The target was a sigma factor-like helix-turn-helix DNA-binding protein from Megasphaera.

Target sequence: MTSKEYLHKVWMAPIRLKELEQEEQDIKEDILHLSATDYSVPRVSGGGCGGDTSDKIVRYMDARDKATTEWDYWINLRIQCREIIMGISCGDDTEIFQTVLKYRYLGHMQWEEIAVRMGYSYRRVTQIHGKALRAFEKSFERFPIISYG

Starting minibinder: MDYEEYDALVDEIWDIIEDSPNVPPETRAAMGHALVAVRTDPDSTVESIRRLLAAFREIARRA

Structure prediction before any mutation:
């Protein structure tokens, strides 16, 4: 995985996290839409059975476990991205590069907003960003396989 | 990647965007957004930037 591909995934992470939250809410609503009597009438007291209610509960728990695993993946990508950004070392430019990358990829800001916040022209922010991407690539190469494709 | 060539091409595209007053302002803004989109695309290459430069030269010429 290239550093650009990694940053694209980090950019997409808030979108995927929101989708996972909606998927979990939809599953909860499906379970709750079933009447309380549907799942409150178990076939076997205190044990599992190959029946209606246990099958629905197992499917719900499996969907939750998969969503939690994917949620952890996206969260860990963003956490690692912050560590990679903090690993940048470019002398006097270090803080400027870290700031542009944090605003863009962790803060999910549009370029015009970043320019206003940093007090630079739109062109100047994109020039800084280009140099910051190269610094990010060097730091990225020092991080674990999950970020290295 | 040849970063010197890439940066020179990007700078030339910015020069066209800023030095083309005959191109409508909304078109120049769209040109800036397109350049940033190409630069940030993981699949983008020096050739992608060259194609964009050629397109922007034509837009400026026609205006």
């Amino acid at each position: 995985m290239t550093s650009k591909e990694y940053l694209h995934k980090v950019w997409m992470a808030p979108i995927r996290l929101k989708e996972l939250e909606q998927e979990e809410q939809d599953i909860k609503e499906d379970i709750l839409h079933l009447s309380a009597t549907d799942y409150s009438v178990p076939r076997v007291s205190g044990g599992g059975c190959g029946g209606d209610t246990s099958d629905k509960i197992v499917r719900y728990m499996d969907a939750r476990d998969k969503a939690t695993t994917e949620w952890d993946y996206w969260i860990n990508l963003r956490i690692q991205c912050r560590e990679i950004i903090m690993g940048i070392s470019c002398g006097d430019d270090t803080e400027i590069f870290q700031t542009v990358l944090k605003y863009r990829y962790l803060g999910h800001m549009q370029w015009e907003e970043i320019a206003v916040r940093m007090g630079y022209s739109y062109r100047r922010v994109t020039q800084i960003h280009g140099k910051a991407l190269r610094a990010f690539e060097k730091s990225f190469e020092r991080f674990p396989i999950i970020s290295y494709g | 990647m040849d970063y010197e060539e890439y940066d020179a091409l990007v700078d030339e595209i910015w020069d066209i965007i800023e030095d083309s007053p005959n191109v409508p302002p909304e078109t120049r803004a769209a040109m800036g957004h397109a350049l940033v989109a190409v630069r940030t695309d993981p699949d983008s290459t020096v050739e992608s930037i060259r194609r964009l430069l050629a397109a922007f030269r034509e837009i400026a010429r026609r205006a």

All structures and binding outcomes here came from computation rather than experiment.

## Candidate 1

Binding was evaluated for W14Y/R39Q, which was predicted to hurt it relative to the starting design. Binder W14, in helix 1, had packed against target Y122 and R123. Binder R39, in helix 2, had hydrogen-bonded to target K4 and the T126 backbone. The variant had no reliable placement, and neither change could be blamed alone.

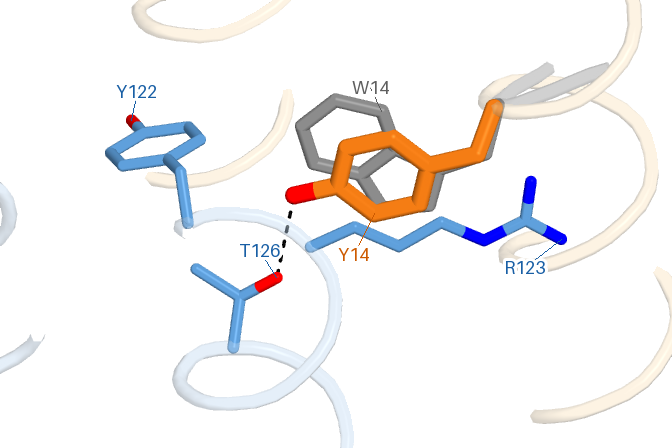
W14Y near target Y122, R123 and T126, with the old side chain gray, the new one orange and target residues blue. These views use one predicted model apiece and draw its polar contacts as dashes; the text counts only contacts that most of the models share.

## Candidate 2

In the R39M variant, the modelled bond with the target was far stronger than in the starting design. Methionine kept the backbone hydrogen bond to target K4 but lost the one to T126, while binder D11 gained a salt bridge to target R123. An uncharged side chain may have suited this spot better, enough to outweigh lost contacts from binder Y3 to target E137 and binder P42 to target H8. This became the current lead.

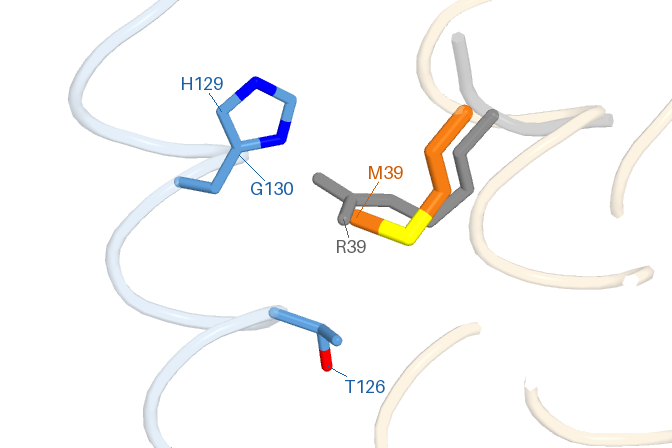
R39M near target T126, H129 and G130.

## Candidate 3

The predicted effect of D7L on binding, judged against the current lead, was a reduction. This helix 1 position traded a salt bridge with target R134 for packing on G130 and K131. The binder shifted: its Y3 and M39 gained packing, but its W14 and V36 left target T126 and its H33 lost a hydrogen bond to target E112. In this background, the losses apparently outweighed the gains.

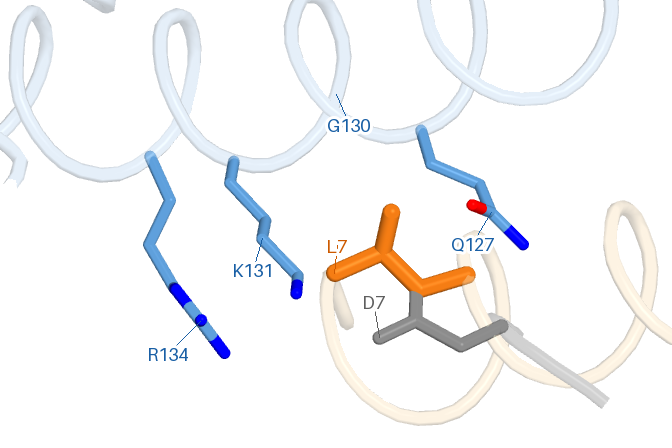
D7L near target Q127, G130, K131 and R134.

## Candidate 4

With P42F, the binder's affinity was expected to fall. Phenylalanine in the loop after helix 2 lay against target K4 and E5, just as proline had. In this pose the ring found no new partners, and those charged residues were probably a poor match for it.

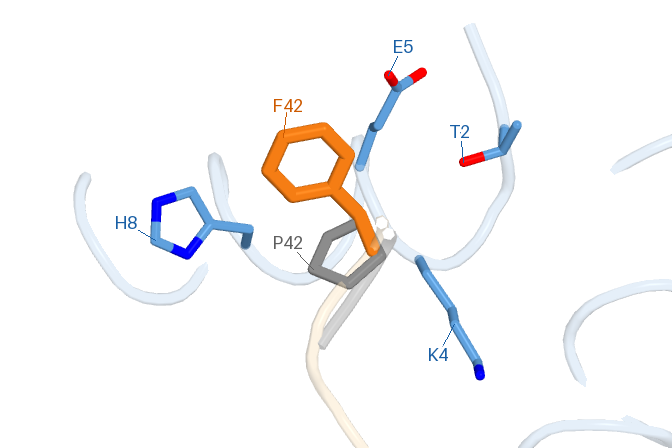
P42F near target T2, K4, E5 and H8.

## Candidate 5

D2N/D7L/P25A was predicted to hurt binding. Binder positions 2 and 25 made no lasting target contact before or after. Leucine again replaced the salt bridge to target R134 with packing on G130 and K131, and binder V36 again left target T126. The two added changes did not rescue D7L.

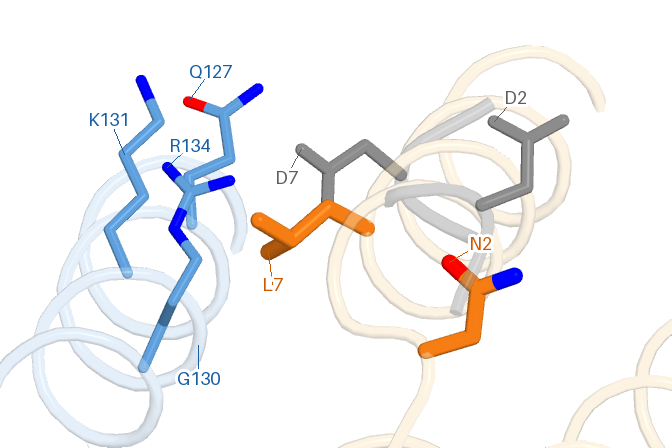
D7L and D2N, with target Q127, G130, K131 and R134.

## Candidate 6

In the T40K variant, computed binding was far weaker than in the current lead. Binder T40, in helix 2, had rested against target H129, and with lysine no dependable complex emerged. A long, positively charged side chain probably could not fit where the compact threonine had sat.

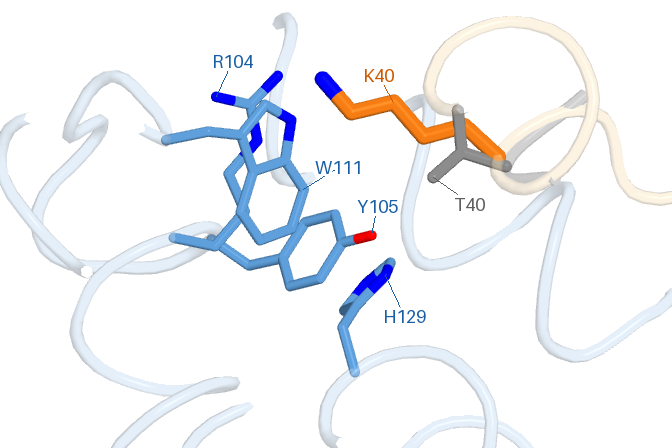
T40K laid onto the earlier pose, near target R104, Y105, W111 and H129.

## Candidate 7

The predicted effect of D7L/M39V/P42F was an improvement. The binder shifted, and its F42 now packed against target L7, H8, W11 and Y105, a largely hydrophobic, aromatic patch well suited to a phenyl ring. Binder V39 packed on target T126, and binder L7 on target G130 and K131. Binder E4 took over the salt bridge to target R134, although some hydrogen bonds were lost elsewhere.

D7L and P42F had each fared worse alone, so their value depended on context. The shorter valine may have allowed the new seating, but M39V was never tried separately. All three changes were carried forward.

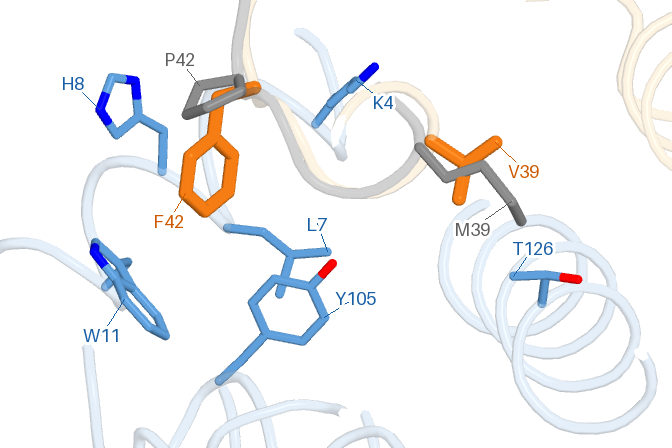
P42F and M39V near target K4, L7, H8, W11, Y105 and T126, with the old binder laid onto the new pose.

## Candidate 8

With E4A/D11F, affinity was expected to fall sharply. Both changes removed acids from helix 1: binder E4 had paired with target R134, and binder D11 had made a salt bridge and a backbone hydrogen bond with target R123. The variant could not be placed with confidence, plausibly because both charge pairs were gone.

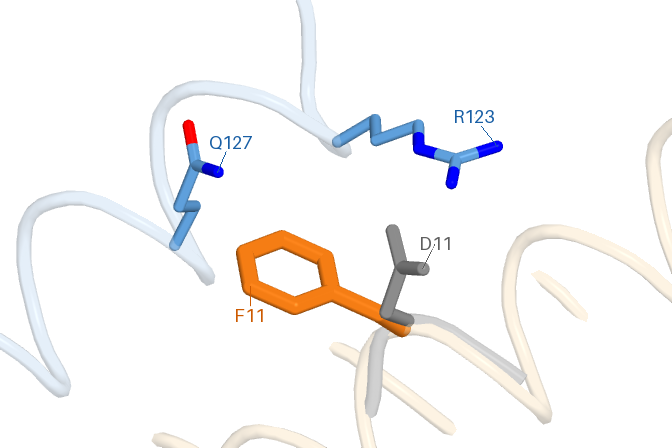
D11F laid onto the earlier pose, near target R123 and Q127.

## Candidate 9

Binding was evaluated for E4D/Y6Q, which was predicted to help. The shorter aspartate kept the salt bridge to target R134, while glutamine gave up the tyrosine's packing on target G130. Binder T40 gained a hydrogen bond to target W111, perhaps through a small adjustment in fit. The changes could not be credited separately, and both entered the current lead.

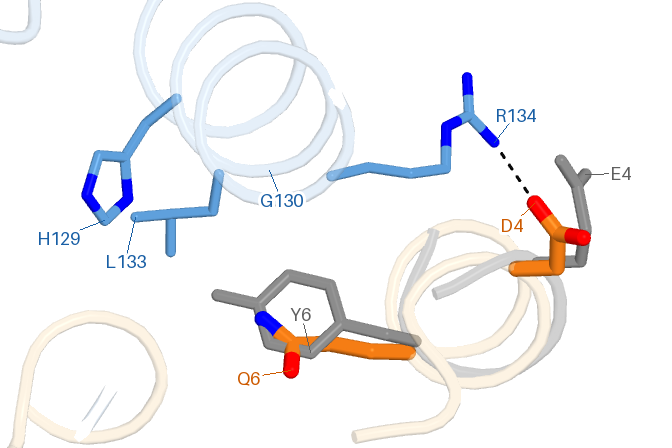
E4D and Y6Q near target H129, G130, L133 and R134.

## Candidate 10

In the D11A/F42D variant, modelled binding was far weaker, and no trustworthy pose was found. Alanine could not replace binder D11's salt bridge to target R123. Aspartate put a charge where binder F42 had covered target L7, H8, W11 and Y105. Either change could have been responsible.

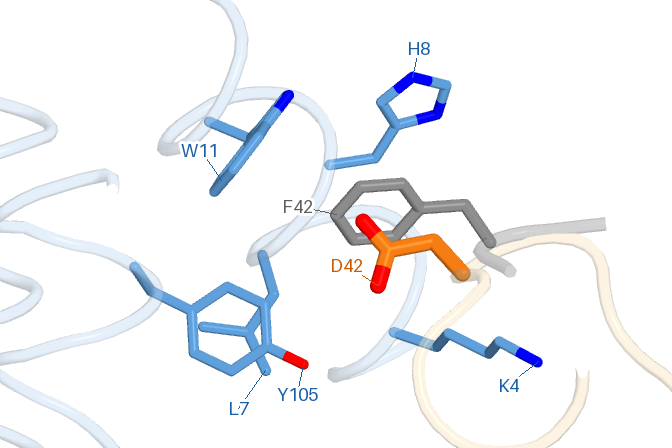
F42D laid onto the earlier pose, near target K4, L7, H8, W11 and Y105.

## Candidate 11

The predicted effect of V36L/F42Y was a large reduction. Leucine in helix 2 kept valine's partners, target W111, Y122 and T126. Tyrosine, however, retained only target H8 of the phenylalanine's patch, and binder V39 came away from target T126. The added hydroxyl may have fitted poorly, or the larger leucine may have pushed this end of the binder outward.

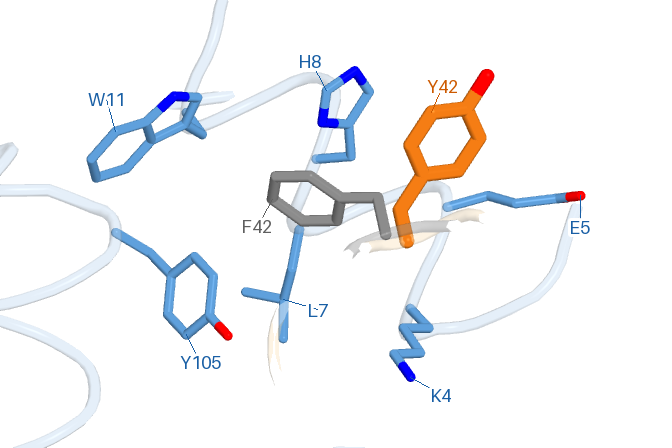
F42Y near target K4, E5, L7, H8, W11 and Y105.

## Candidate 12

With Y3E/V10I/W14F, affinity was expected to drop steeply. Binder Y3 had packed on target L133, R134 and E137, and binder V10 had only grazed target T126. Binder W14 had covered target Y122 and R123 and hydrogen-bonded to T126, a bond phenylalanine's ring cannot make. The variant had no convincing pose, possibly because two aromatic supports in helix 1 were altered together.

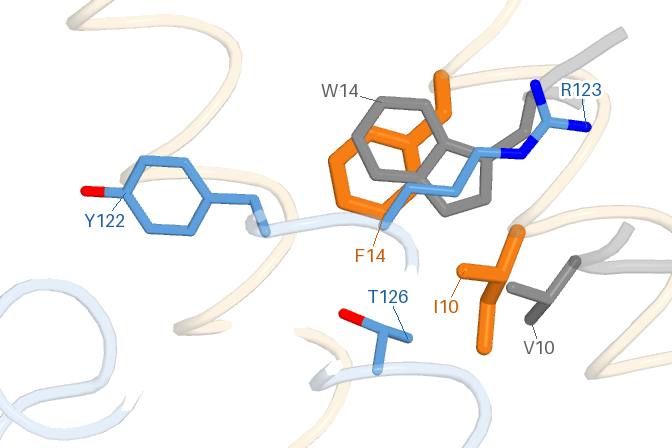
W14F and V10I near target Y122, R123 and T126.

## Candidate 13

L7D/H33N/S48T was predicted to hurt binding greatly. Aspartate at binder position 7 regained the salt bridge to target R134 but gave up packing on Q127, G130 and K131. Asparagine in helix 2 only brushed target Y122, where histidine had packed, and position 48 in helix 3 stayed out of contact. Binder T40 also lost its hydrogen bond to target W111. With binder D4 already pairing with target R134, a second acid may have offered less than the lost packing.

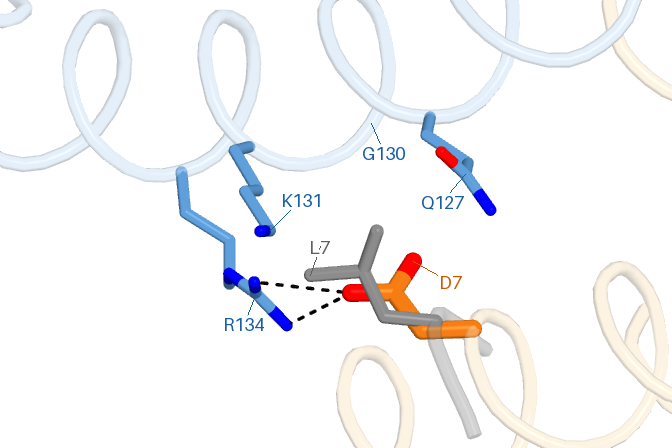
L7D near target Q127, G130, K131 and R134.

## Candidate 14

In the V10T/S44A variant, the computed bond with the target was stronger than in the current lead. Binder position 10 still only grazed target T126, and loop position 44 kept its backbone hydrogen bond to target K4. The contacts did not explain the gain. Both changes were kept.

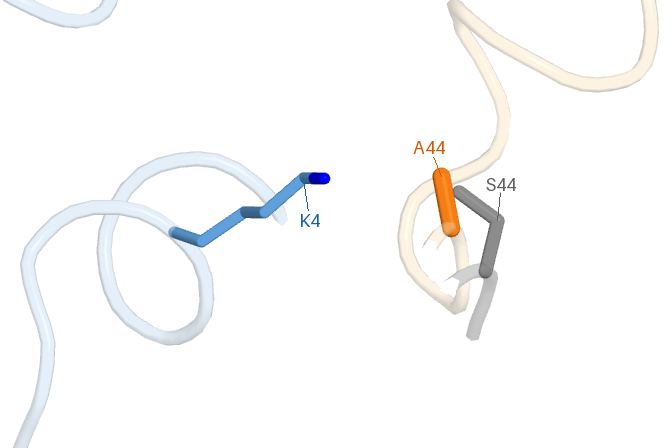
S44A beside target K4.

## Candidate 15

The predicted effect of D4E/F42P/A44S, all returns to starting residues, was a large reduction. Glutamate kept the salt bridge to target R134, but serine was left barely in reach of target K4. Proline lay on target K4, E5 and H8, without phenylalanine's contacts to L7, W11 and Y105. Binder V39 and T40 also lost their packing on target T126 and hydrogen bond to target W111, respectively. Uncovering the hydrophobic patch was a likely cost, though it was not isolated.

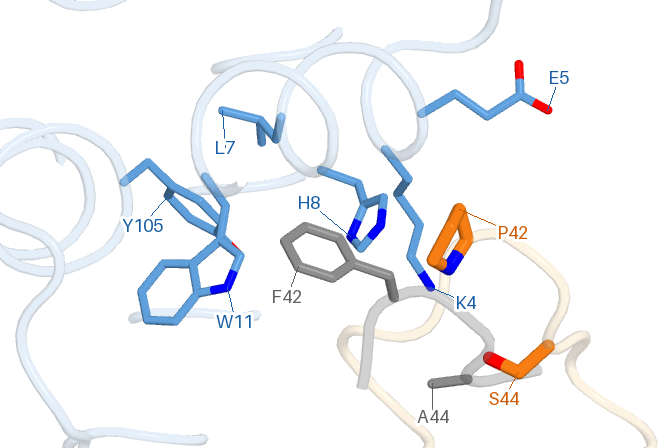
F42P and A44S near target K4, E5, L7, H8, W11 and Y105.

## Candidate 16

With Y3W/E18I/F42L, affinity was expected to fall. Tryptophan kept the tyrosine's partners, adding packing on target K4 and a hydrogen bond to E137. Isoleucine in helix 1 still packed on target R123 but could not form glutamate's salt bridge. Leucine stayed on the hydrophobic patch, reaching target L133 but losing W11. Binder D11 also lost its backbone hydrogen bond to target R123. Together, these losses seemed to outweigh the new contacts.

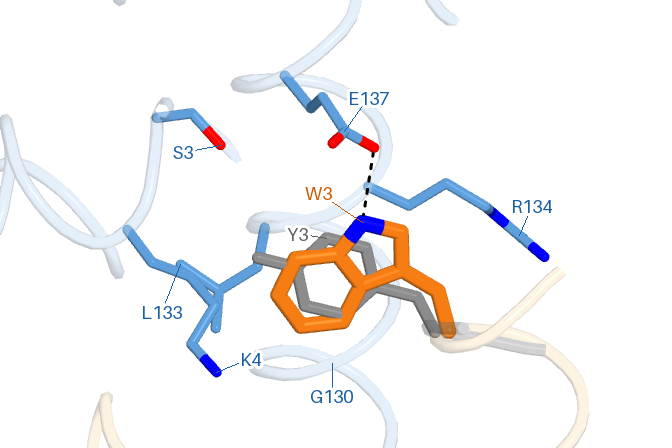
Y3W near target S3, K4, G130, L133, R134 and E137.

## Candidate 17

Binding was evaluated for D15T, which was predicted neither to help nor to hurt appreciably. This helix 1 position exchanged a salt bridge to target R123 for a hydrogen bond, and binder D41 gained a backbone hydrogen bond to target K4. Binder D11 and E18 probably supplied enough negative charge around that arginine. The current lead was unchanged.

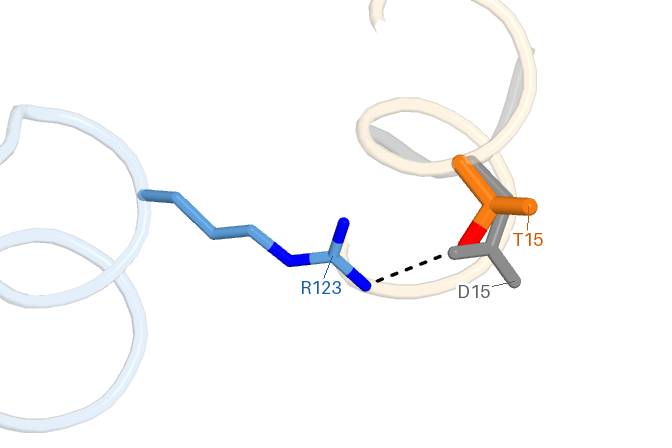
D15T beside target R123.

## Final design

Candidate 14 was the best overall, with a confidently modelled interface and far stronger predicted binding than the start. It differed from the start by E4D/Y6Q/D7L/V10T/M39V/P42F/S44A, counting M39V as the second step at position 39 after R39M.

Final sequence: MDYDEQLALTDEIWDIIEDSPNVPPETRAAMGHALVAVVTDFDATVESIRRLLAAFREIARRA

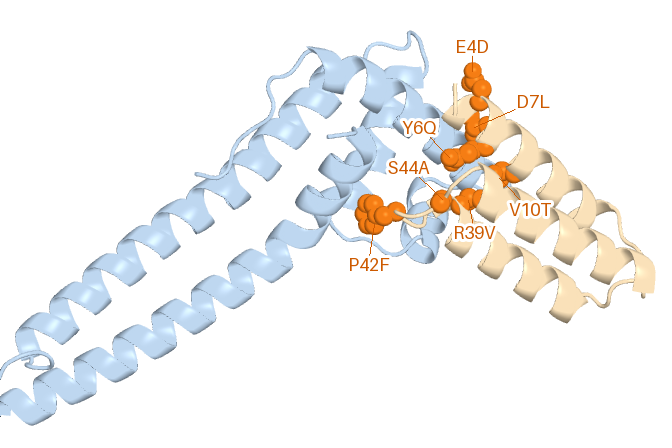
The final complex, with the target pale blue, the binder pale orange and side chains that differ from the start as orange spheres.

## What the predictions favored

Along binder helix 1, the predictions favored acids facing the target's arginines: D4 for R134, and D11 and E18 for R123, with position 15 also accepting threonine. Between them lay packing residues, with binder Y3 on target L133, R134 and E137, binder L7 on target Q127, G130 and K131, and binder W14 on target Y122 and R123.

In helix 2, compact, uncharged side chains were favored: binder V36, V39 and T40 against the surface formed by target W111, Y122, T126 and H129, with binder H33 also resting on target Y122. In the loop, binder F42 covered target L7, H8, W11 and Y105, while the backbone at binder A44 held target K4. Binder L7 and F42 paid off only when introduced together with V39.

The clearest things to avoid were lysine at binder position 40 and arginine at 39. Variants that replaced binder W14, D11 or the seated F42 were also predicted to bind worse, though each carried other changes that may have shared the blame.